Substitutions in a minibinder for a bacterial HTH cro/C1-type domain-containing protein

Target sequence: MLIVKGDIPIPLKRALRKLGQDIRDARRRRRMPVALVAERASMSRVTLGKIEKGDPGVSLGNYAMTLFVLGLSDRLADLADVRADAIGLELDGERLPERIRQSSPKPKRKEKPDG

Starting binder sequence: DRRDRRIVEAEVAPSSSDPDVFYATVYDDDDDADVFVIDPLPPGVDENNLDALRAFVREQLAADPDADLSPEQFDRAVELATEAFAAELAARRR

Computed backbone of the complex, before any changes:
Amino acid sequence: MLIVKGDIPIPLKRALRKLGQDIRDARRRRRMPVALVAERASMSRVTLGKIEKGDPGVSLGNYAMTLFVLGLSDRLADLADVRADAIGLELDGERLPERIRQSSPKPKRKEKPDG
Amino acid sequence: DRRDRRIVEAEVAPSSSDPDVFYATVYDDDDDADVFVIDPLPPGVDENNLDALRAFVREQLAADPDADLSPEQFDRAVELATEAFAAELAARRR
Repeated sequence: MLIVKGDIPIPLKRALRKLGQDIRDARRRRRMPVALVAERASMSRVTLGKIEKGDPGVSLGNYAMTLFVLGLSDRLADLADVRADAIGLELDGERLPERIRQSSPKPKRKEKPDG
Repeated sequence: DRRDRRIVEAEVAPSSSDPDVFYATVYDDDDDADVFVIDPLPPGVDENNLDALRAFVREQLAADPDADLSPEQFDRAVELATEAFAAELAARRR
């Protein structure tokens, strides 16, 4: 078992490293110096450096600000969107009403658990 | 020409998530930077043995395939990052 010190699973650390590298590449593609992006994102140059290396200790807010400055923040709202959550969709299907409402007689049934 | 940019500053700071890992940020005179990860110090390497610290810093910076530094720029980066790292290590001992 290879758990990275600091309790961050290796797959997550790898994902953050890729995100950081993609951010650096996007910044360099735009010909934007570190100082410019850091200023616009309201952070220090050091903090932006940590982001570009995928440091898991930097806040999500700082990652979001950096992505915003680069014009890449639109997808943040969709990270946990239900359309991308196959497990959640399956769980919601299991909670569908067990019967269609009948007009009469009214069943004596305790409230069915609904989310 | 990128060959004409000069490395003028370095900063070293600990990782926010792992205090044994550091980032070296190396700045040029055109307000751009390269960032390097510095792995935990091996035993016997600290700010009191600058030759060993420099060798370790050089190894760490050389491991980054994405750095866009000429040999002269690389040597300057190692010099500045080593000085910054030594200062950071000394400051943390209080």

Everything said here about structures and binding comes from computational prediction rather than measurement.

1. Q: The binder's loop residue Ser16 hydrogen-bonds to target Lys50 and Asp55 and rests against Gly57, while its strand residue Asp34 forms a salt bridge with target Arg24. After S16D and D34N, is it predicted to bind more or less avidly?

A: More avidly, and this design becomes the baseline. Asp16 forms a salt bridge with target Lys50, and Asn34 holds Arg24 through a hydrogen bond. The new charge pair may outweigh repulsion from target Asp55, though either substitution could be responsible.

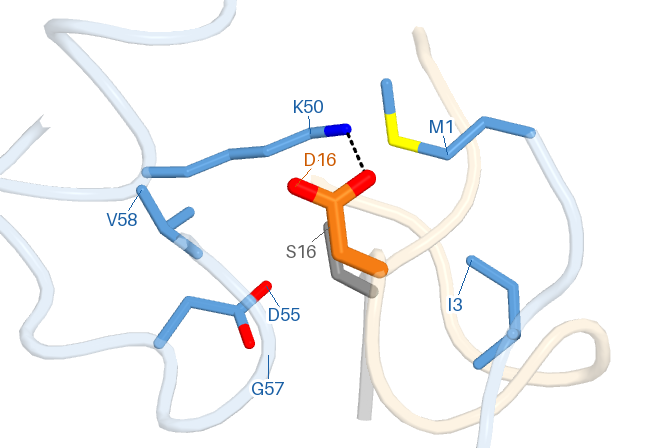
S16D near target Lys50, Asp55 and Gly57, with the old side chain gray, the new one orange and target residues blue. Dashes in these pictures mark polar contacts in a single prediction; the text goes by what most predictions agree on, which may be fewer bonds.

2. Q: Binder Tyr27, on the second strand, lies against target Arg45, and the backbone of Ala33, on the third, hydrogen-bonds to target Arg24. Do Y27R and A33S make a better predicted binder?

A: No, a far worse one, with no reliable binding arrangement. Placing an arginine beside target Arg45 plausibly causes repulsion.

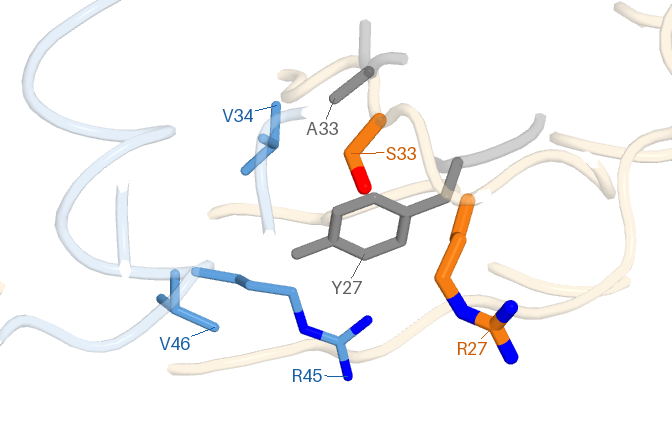
Y27R and A33S with target Val34, Arg45 and Val46.

3. Q: Binder Ser17, in a loop, hydrogen-bonds to target Asp55 and touches Pro56. Asp31, on the third strand, bonds to the backbone of target Val34 and Ala35 and pairs with Arg45. Is the S17Q, D31F variant predicted to strengthen or weaken binding?

A: To weaken it greatly, leaving its placement uncertain. Phenylalanine cannot supply aspartate's charge or side-chain hydrogen bonds, a likely cause, although Gln17 may contribute.

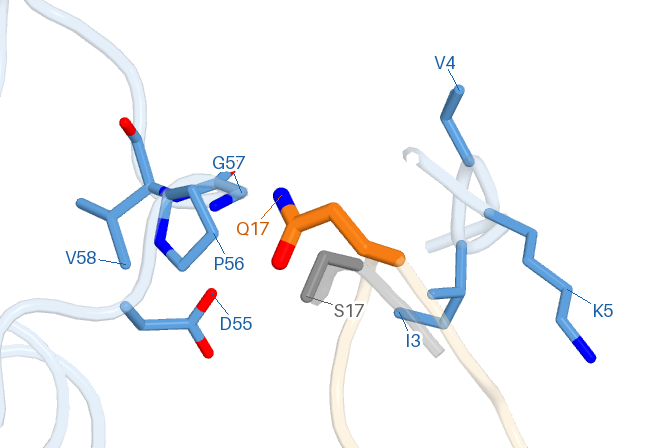
S17Q, laid onto the baseline's pose, near target Asp55, Pro56 and Gly57.

4. Q: Binder Arg2, in a loop, touches the like-charged target Arg28, and Val37, on the third strand, leans on target Lys53. Would the R2K, V37S variant be a stronger or weaker candidate?

A: Neither; predicted binding is about equivalent, and the baseline stands. Lys2 remains near target Arg28, and Ser37 makes no lasting contact. Binder Asp66 gains a salt bridge with target Lys53, perhaps offsetting the lost packing.

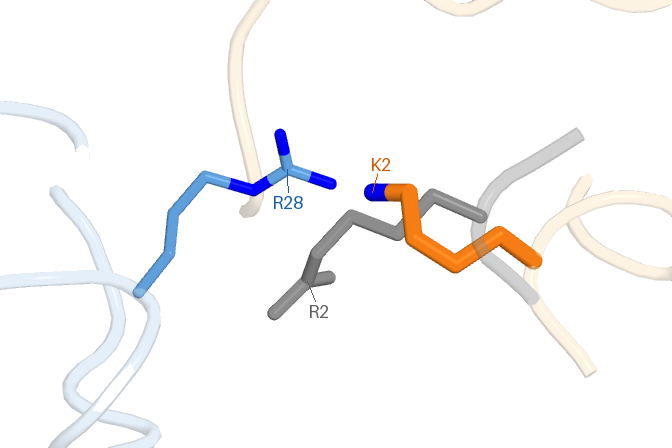
R2K beside target Arg28.

5. Q: Binder Tyr27 rests on target Arg45, and Asp32, on the third strand, forms salt bridges with target Arg27 and Arg28. After Y27W and D32L, is modelled binding more or less avid?

A: Much less avid, and the complex cannot be modelled with confidence. Leucine cannot pair with the arginines, and the larger tryptophan may also fit poorly.

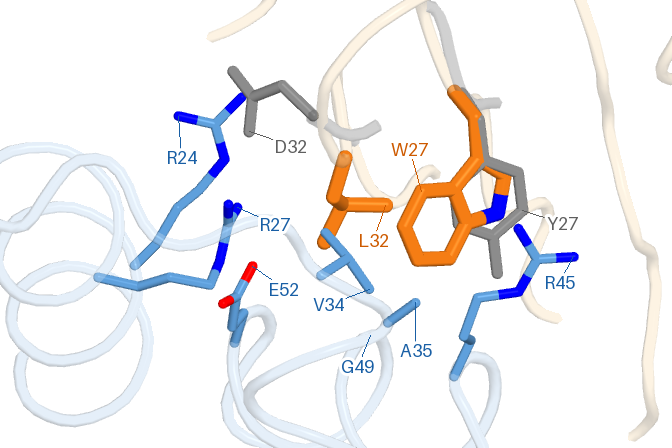
Y27W and D32L, laid onto the baseline's pose, near target Arg24, Arg27 and Arg45.

6. Q: Binder Ser17 bonds to target Asp55, and Asp31 to target Val34, Ala35 and Arg45. Do S17T and D31L make a better predicted binder?

A: No, a far worse one, without a dependable pose. Threonine keeps serine's hydroxyl, so suspicion again falls on losing Asp31, though that change is never tested alone.

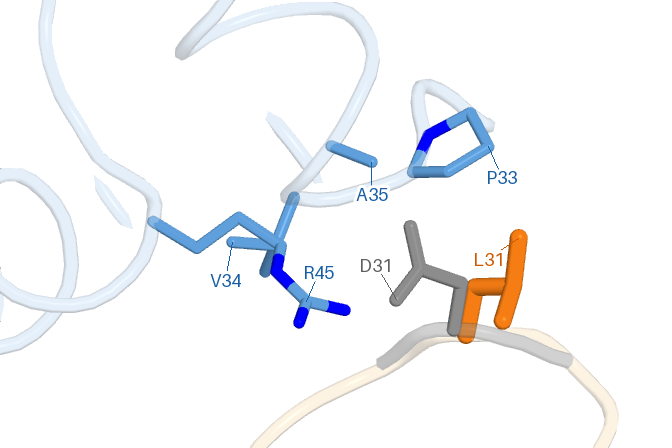
D31L near target Pro33, Val34, Ala35 and Arg45.

7. Q: Binder Arg2 touches target Arg28, and the loop residue Asp18 grazes target Val4. Is the R2F, D18E variant predicted to strengthen or weaken binding?

A: To weaken it. Neither new residue holds a contact, and binder Asp16 loses its backbone hydrogen bond to target Asp55. A disturbed loop may cost more than removing the like charge gains.

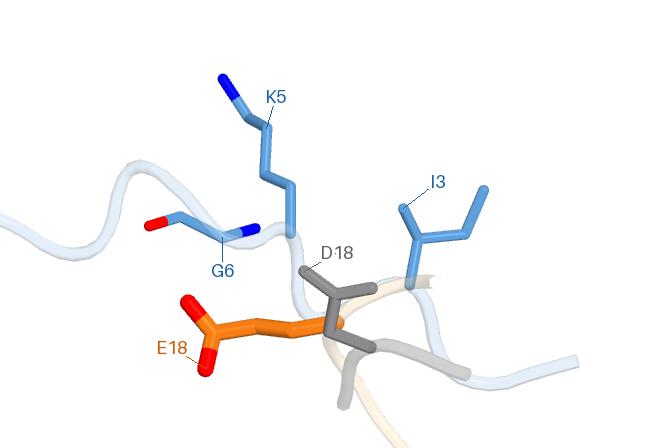
D18E near target Ile3, Lys5 and Gly6.

8. Q: In the binder's loop, Ser15 hydrogen-bonds to target Asp55 and Asp18 brushes target Val4. Would the S15A, D18F variant be a stronger or weaker candidate?

A: Weaker, by prediction. Phe18 settles against target Gly6, but Ala15 has no hydroxyl to offer Asp55, and binder Glu11 slips off target Val46. The added packing apparently fails to repay these losses.

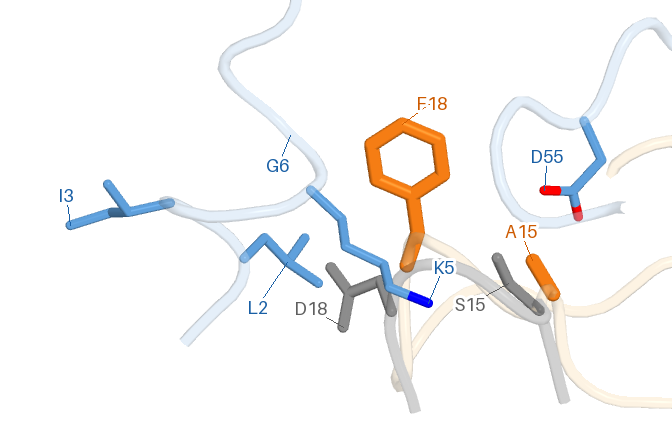
S15A and D18F with target Lys5, Gly6 and Asp55.

9. Q: Binder Asp30 has no regular target contact, and Pro65 only skims target Arg17; both sit in loops. After D30E and P65H, is predicted binding more or less avid?

A: Far more avid, giving a new baseline. Glu30 scarcely reaches target Pro33 and His65 holds no contact, so their own contacts do not explain the gain. The effect may be indirect: binder Ala33 and Asn34 gain hydrogen bonds to target Arg28, and Asp66 gains one to Arg24.

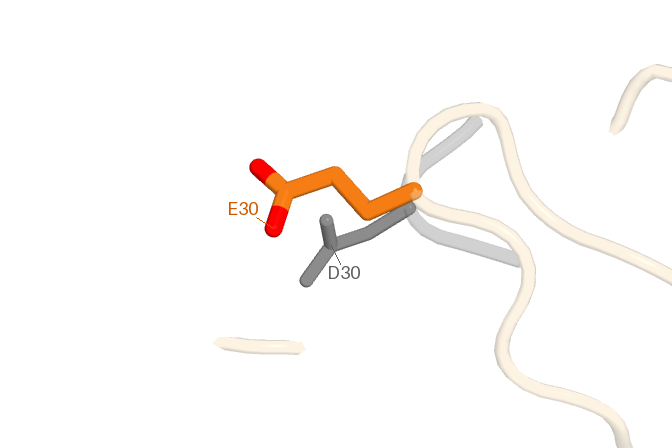
D30E, with no target residue close enough to be drawn.

10. Q: Binder Ser17 contacts target Asp55 and Pro56, while Thr25, on the second strand, just reaches target Gly49. Do S17A and T25L make a better predicted binder?

A: Yes, and both join the baseline. Ala17 bonds to target Asp55 through its backbone and still touches Pro56, while Leu25 packs against Val46 and Gly49. Leucine plausibly suits this nonpolar helix patch, but the two effects cannot be separated.

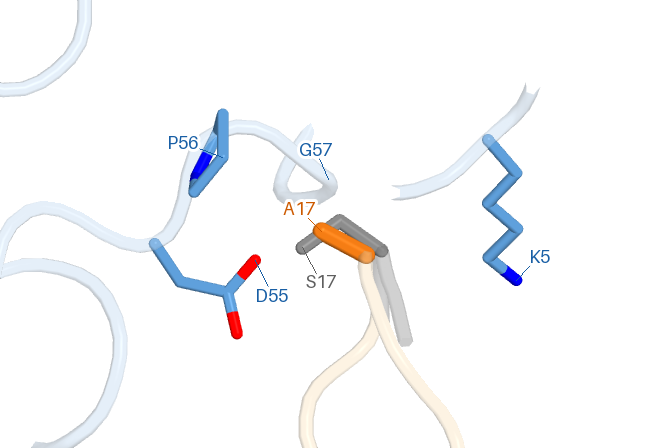
S17A near target Asp55, Pro56 and Gly57.

11. Q: Binder Ala17 has a backbone bond to target Asp55 and touches Pro56; the loop residue Asp66 lightly contacts target Gln21 and Arg24. Is the A17V, D66S variant predicted to strengthen or weaken binding?

A: To weaken it. Val17 keeps the packing but loses the bond, perhaps because its branched side chain shifts the loop. Ser66 makes only glancing contacts, and binder Ala33 and Asn34 lose their bonds to target Arg28.

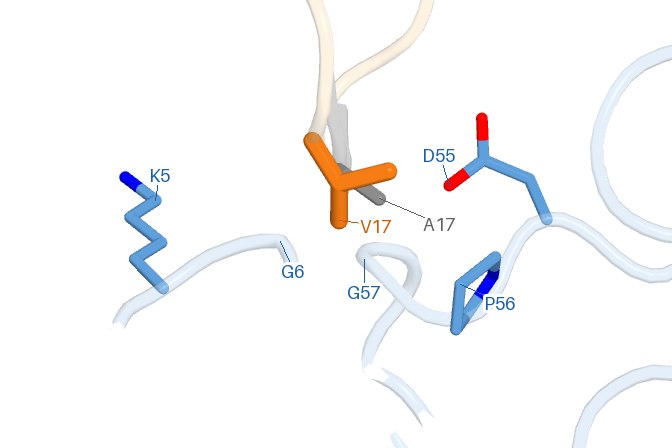
A17V near target Lys5, Asp55 and Pro56.

12. Q: Binder Glu30 grazes target Pro33, and the Ala33 backbone bonds to target Arg28. Would the E30M, A33D variant be a stronger or weaker candidate?

A: Weaker, as modelled. Met30 stays peripheral. Asp33 gains salt bridges with target Arg24 and Arg27 but approaches Glu52, and both it and binder Asn34 let go of Arg28. Repulsion and lost hydrogen bonds may outweigh the new pairs.

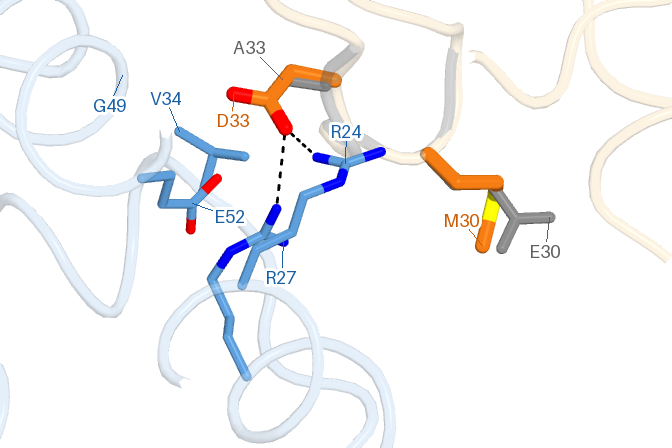
E30M and A33D with target Arg24, Arg27 and Glu52.

13. Q: Binder Ala17 contacts target Asp55 and Pro56. Tyr23, on the second strand, lies across target Lys50, Lys53 and Asp55, hydrogen-bonding to the last. After A17L and Y23I, is predicted binding more or less avid?

A: Far less avid. Leu17 retains only target Pro56 and Ile23 only Lys50, while binder Asp31 loses several contacts. Isoleucine lacks tyrosine's broad ring and hydroxyl, and losing both residues' bonds to Asp55 probably loosens the interface.

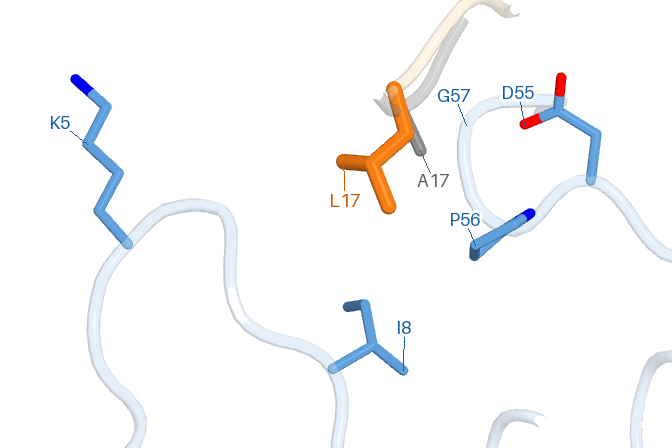
A17L near target Ile8, Asp55 and Pro56.

14. Q: Binder Glu30 brushes target Pro33, and Asp32 pairs with target Arg27 and Arg28. Do E30L and D32Q make a better predicted binder?

A: No, a far worse one. Leu30 remains marginal, and Gln32 replaces the salt bridges with a hydrogen bond to target Arg27. A neutral amide seems a poor stand-in for the charge.

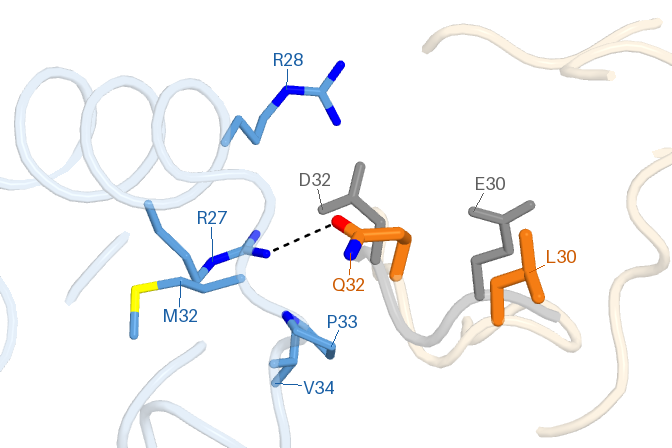
E30L and D32Q near target Arg27, Arg28 and Pro33.

15. Q: Binder Ser15 hydrogen-bonds to target Asp55, and Asp32 bridges target Arg27 and Arg28. Is the S15D, D32N variant predicted to strengthen or weaken binding?

A: To weaken it sharply, with no trustworthy pose. Asparagine keeps aspartate's size but drops its charge, and Asp15 would face the acidic target Asp55. Either could be damaging.

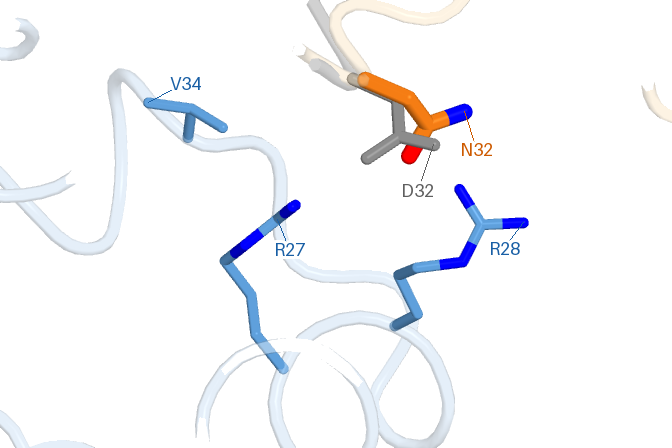
D32N near target Arg27, Arg28 and Val34.

16. Q: Binder Ala17 bonds to target Asp55 and touches Pro56, while Phe36, on the third strand, hardly touches target Lys53. Would the A17D, F36A variant be a stronger or weaker candidate?

A: Much weaker, the model suggests. Asp17 keeps Pro56 but loses the bond to Asp55, possibly through repulsion, and the binder's hydrogen bonds to target Arg28 disappear. Ala36 still grazes Lys53, though removing the ring might unsettle the binder's fold.

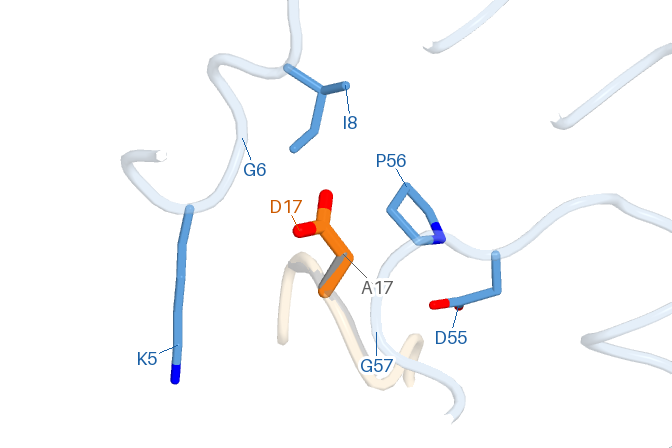
A17D near target Lys5, Asp55 and Pro56.

17. Q: Binder Glu9, on the first strand, forms a salt bridge with target Arg45, and Ala17 bonds to target Asp55. After E9N and A17P, is predicted binding more or less avid?

A: Far less avid. Asn9 loses touch with the target, and Pro17, which has no backbone NH to donate, rests against target Gly57. Binder Asp16 also loses its bond to Asp55, so both sites probably suffer.

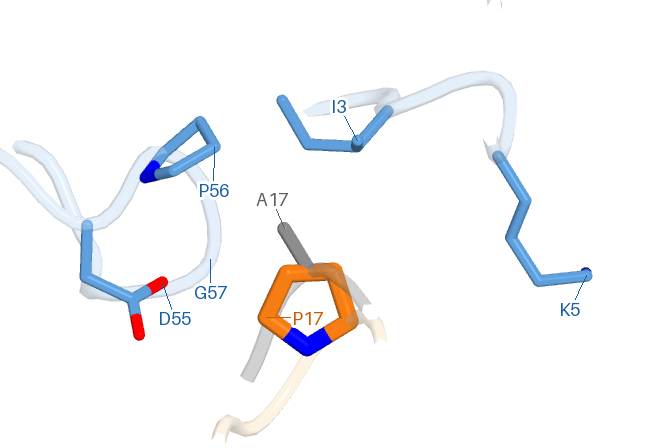
A17P near target Asp55, Pro56 and Gly57.

The best overall is design 10, which carries S16D, S17A, T25L, D30E, D34N and P65H. It has a confidently modelled interface and is predicted to bind far better than the starting binder.

Final binder sequence: DRRDRRIVEAEVAPSDADPDVFYALVYDDEDDANVFVIDPLPPGVDENNLDALRAFVREQLAADHDADLSPEQFDRAVELATEAFAAELAARRR

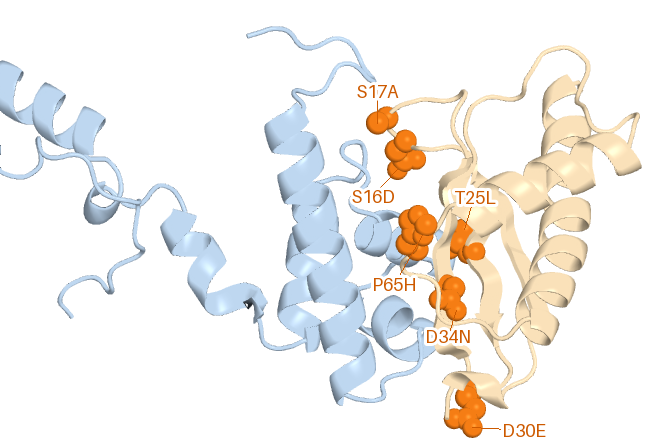
The final complex, with the target pale blue, the binder pale orange and the substituted side chains as orange spheres.

The predictions favor acidic binder residues facing the target's basic ones: Asp32 at Arg27 and Arg28, Asp31, Glu9 and Glu11 at Arg45, and Asp16 at Lys50. Around the target's Asp55 loop, they favor a hydroxyl at binder position 15, a small alanine at 17 and tyrosine at 23. Binder Leu25 supplies nonpolar packing on target Val46 and Gly49, and Tyr27 covers Arg45. Glu30 and His65 accompany the largest gain, perhaps by helping binder Ala33 and Asn34 reach target Arg28.

Because substitutions come in pairs, each preference is an inference. The predictions disfavor removing the charge at binder positions 31 or 32, putting a positive charge at 27, adding acids at 15, 17 or 33 near target carboxylates, and placing larger side chains or proline at 17.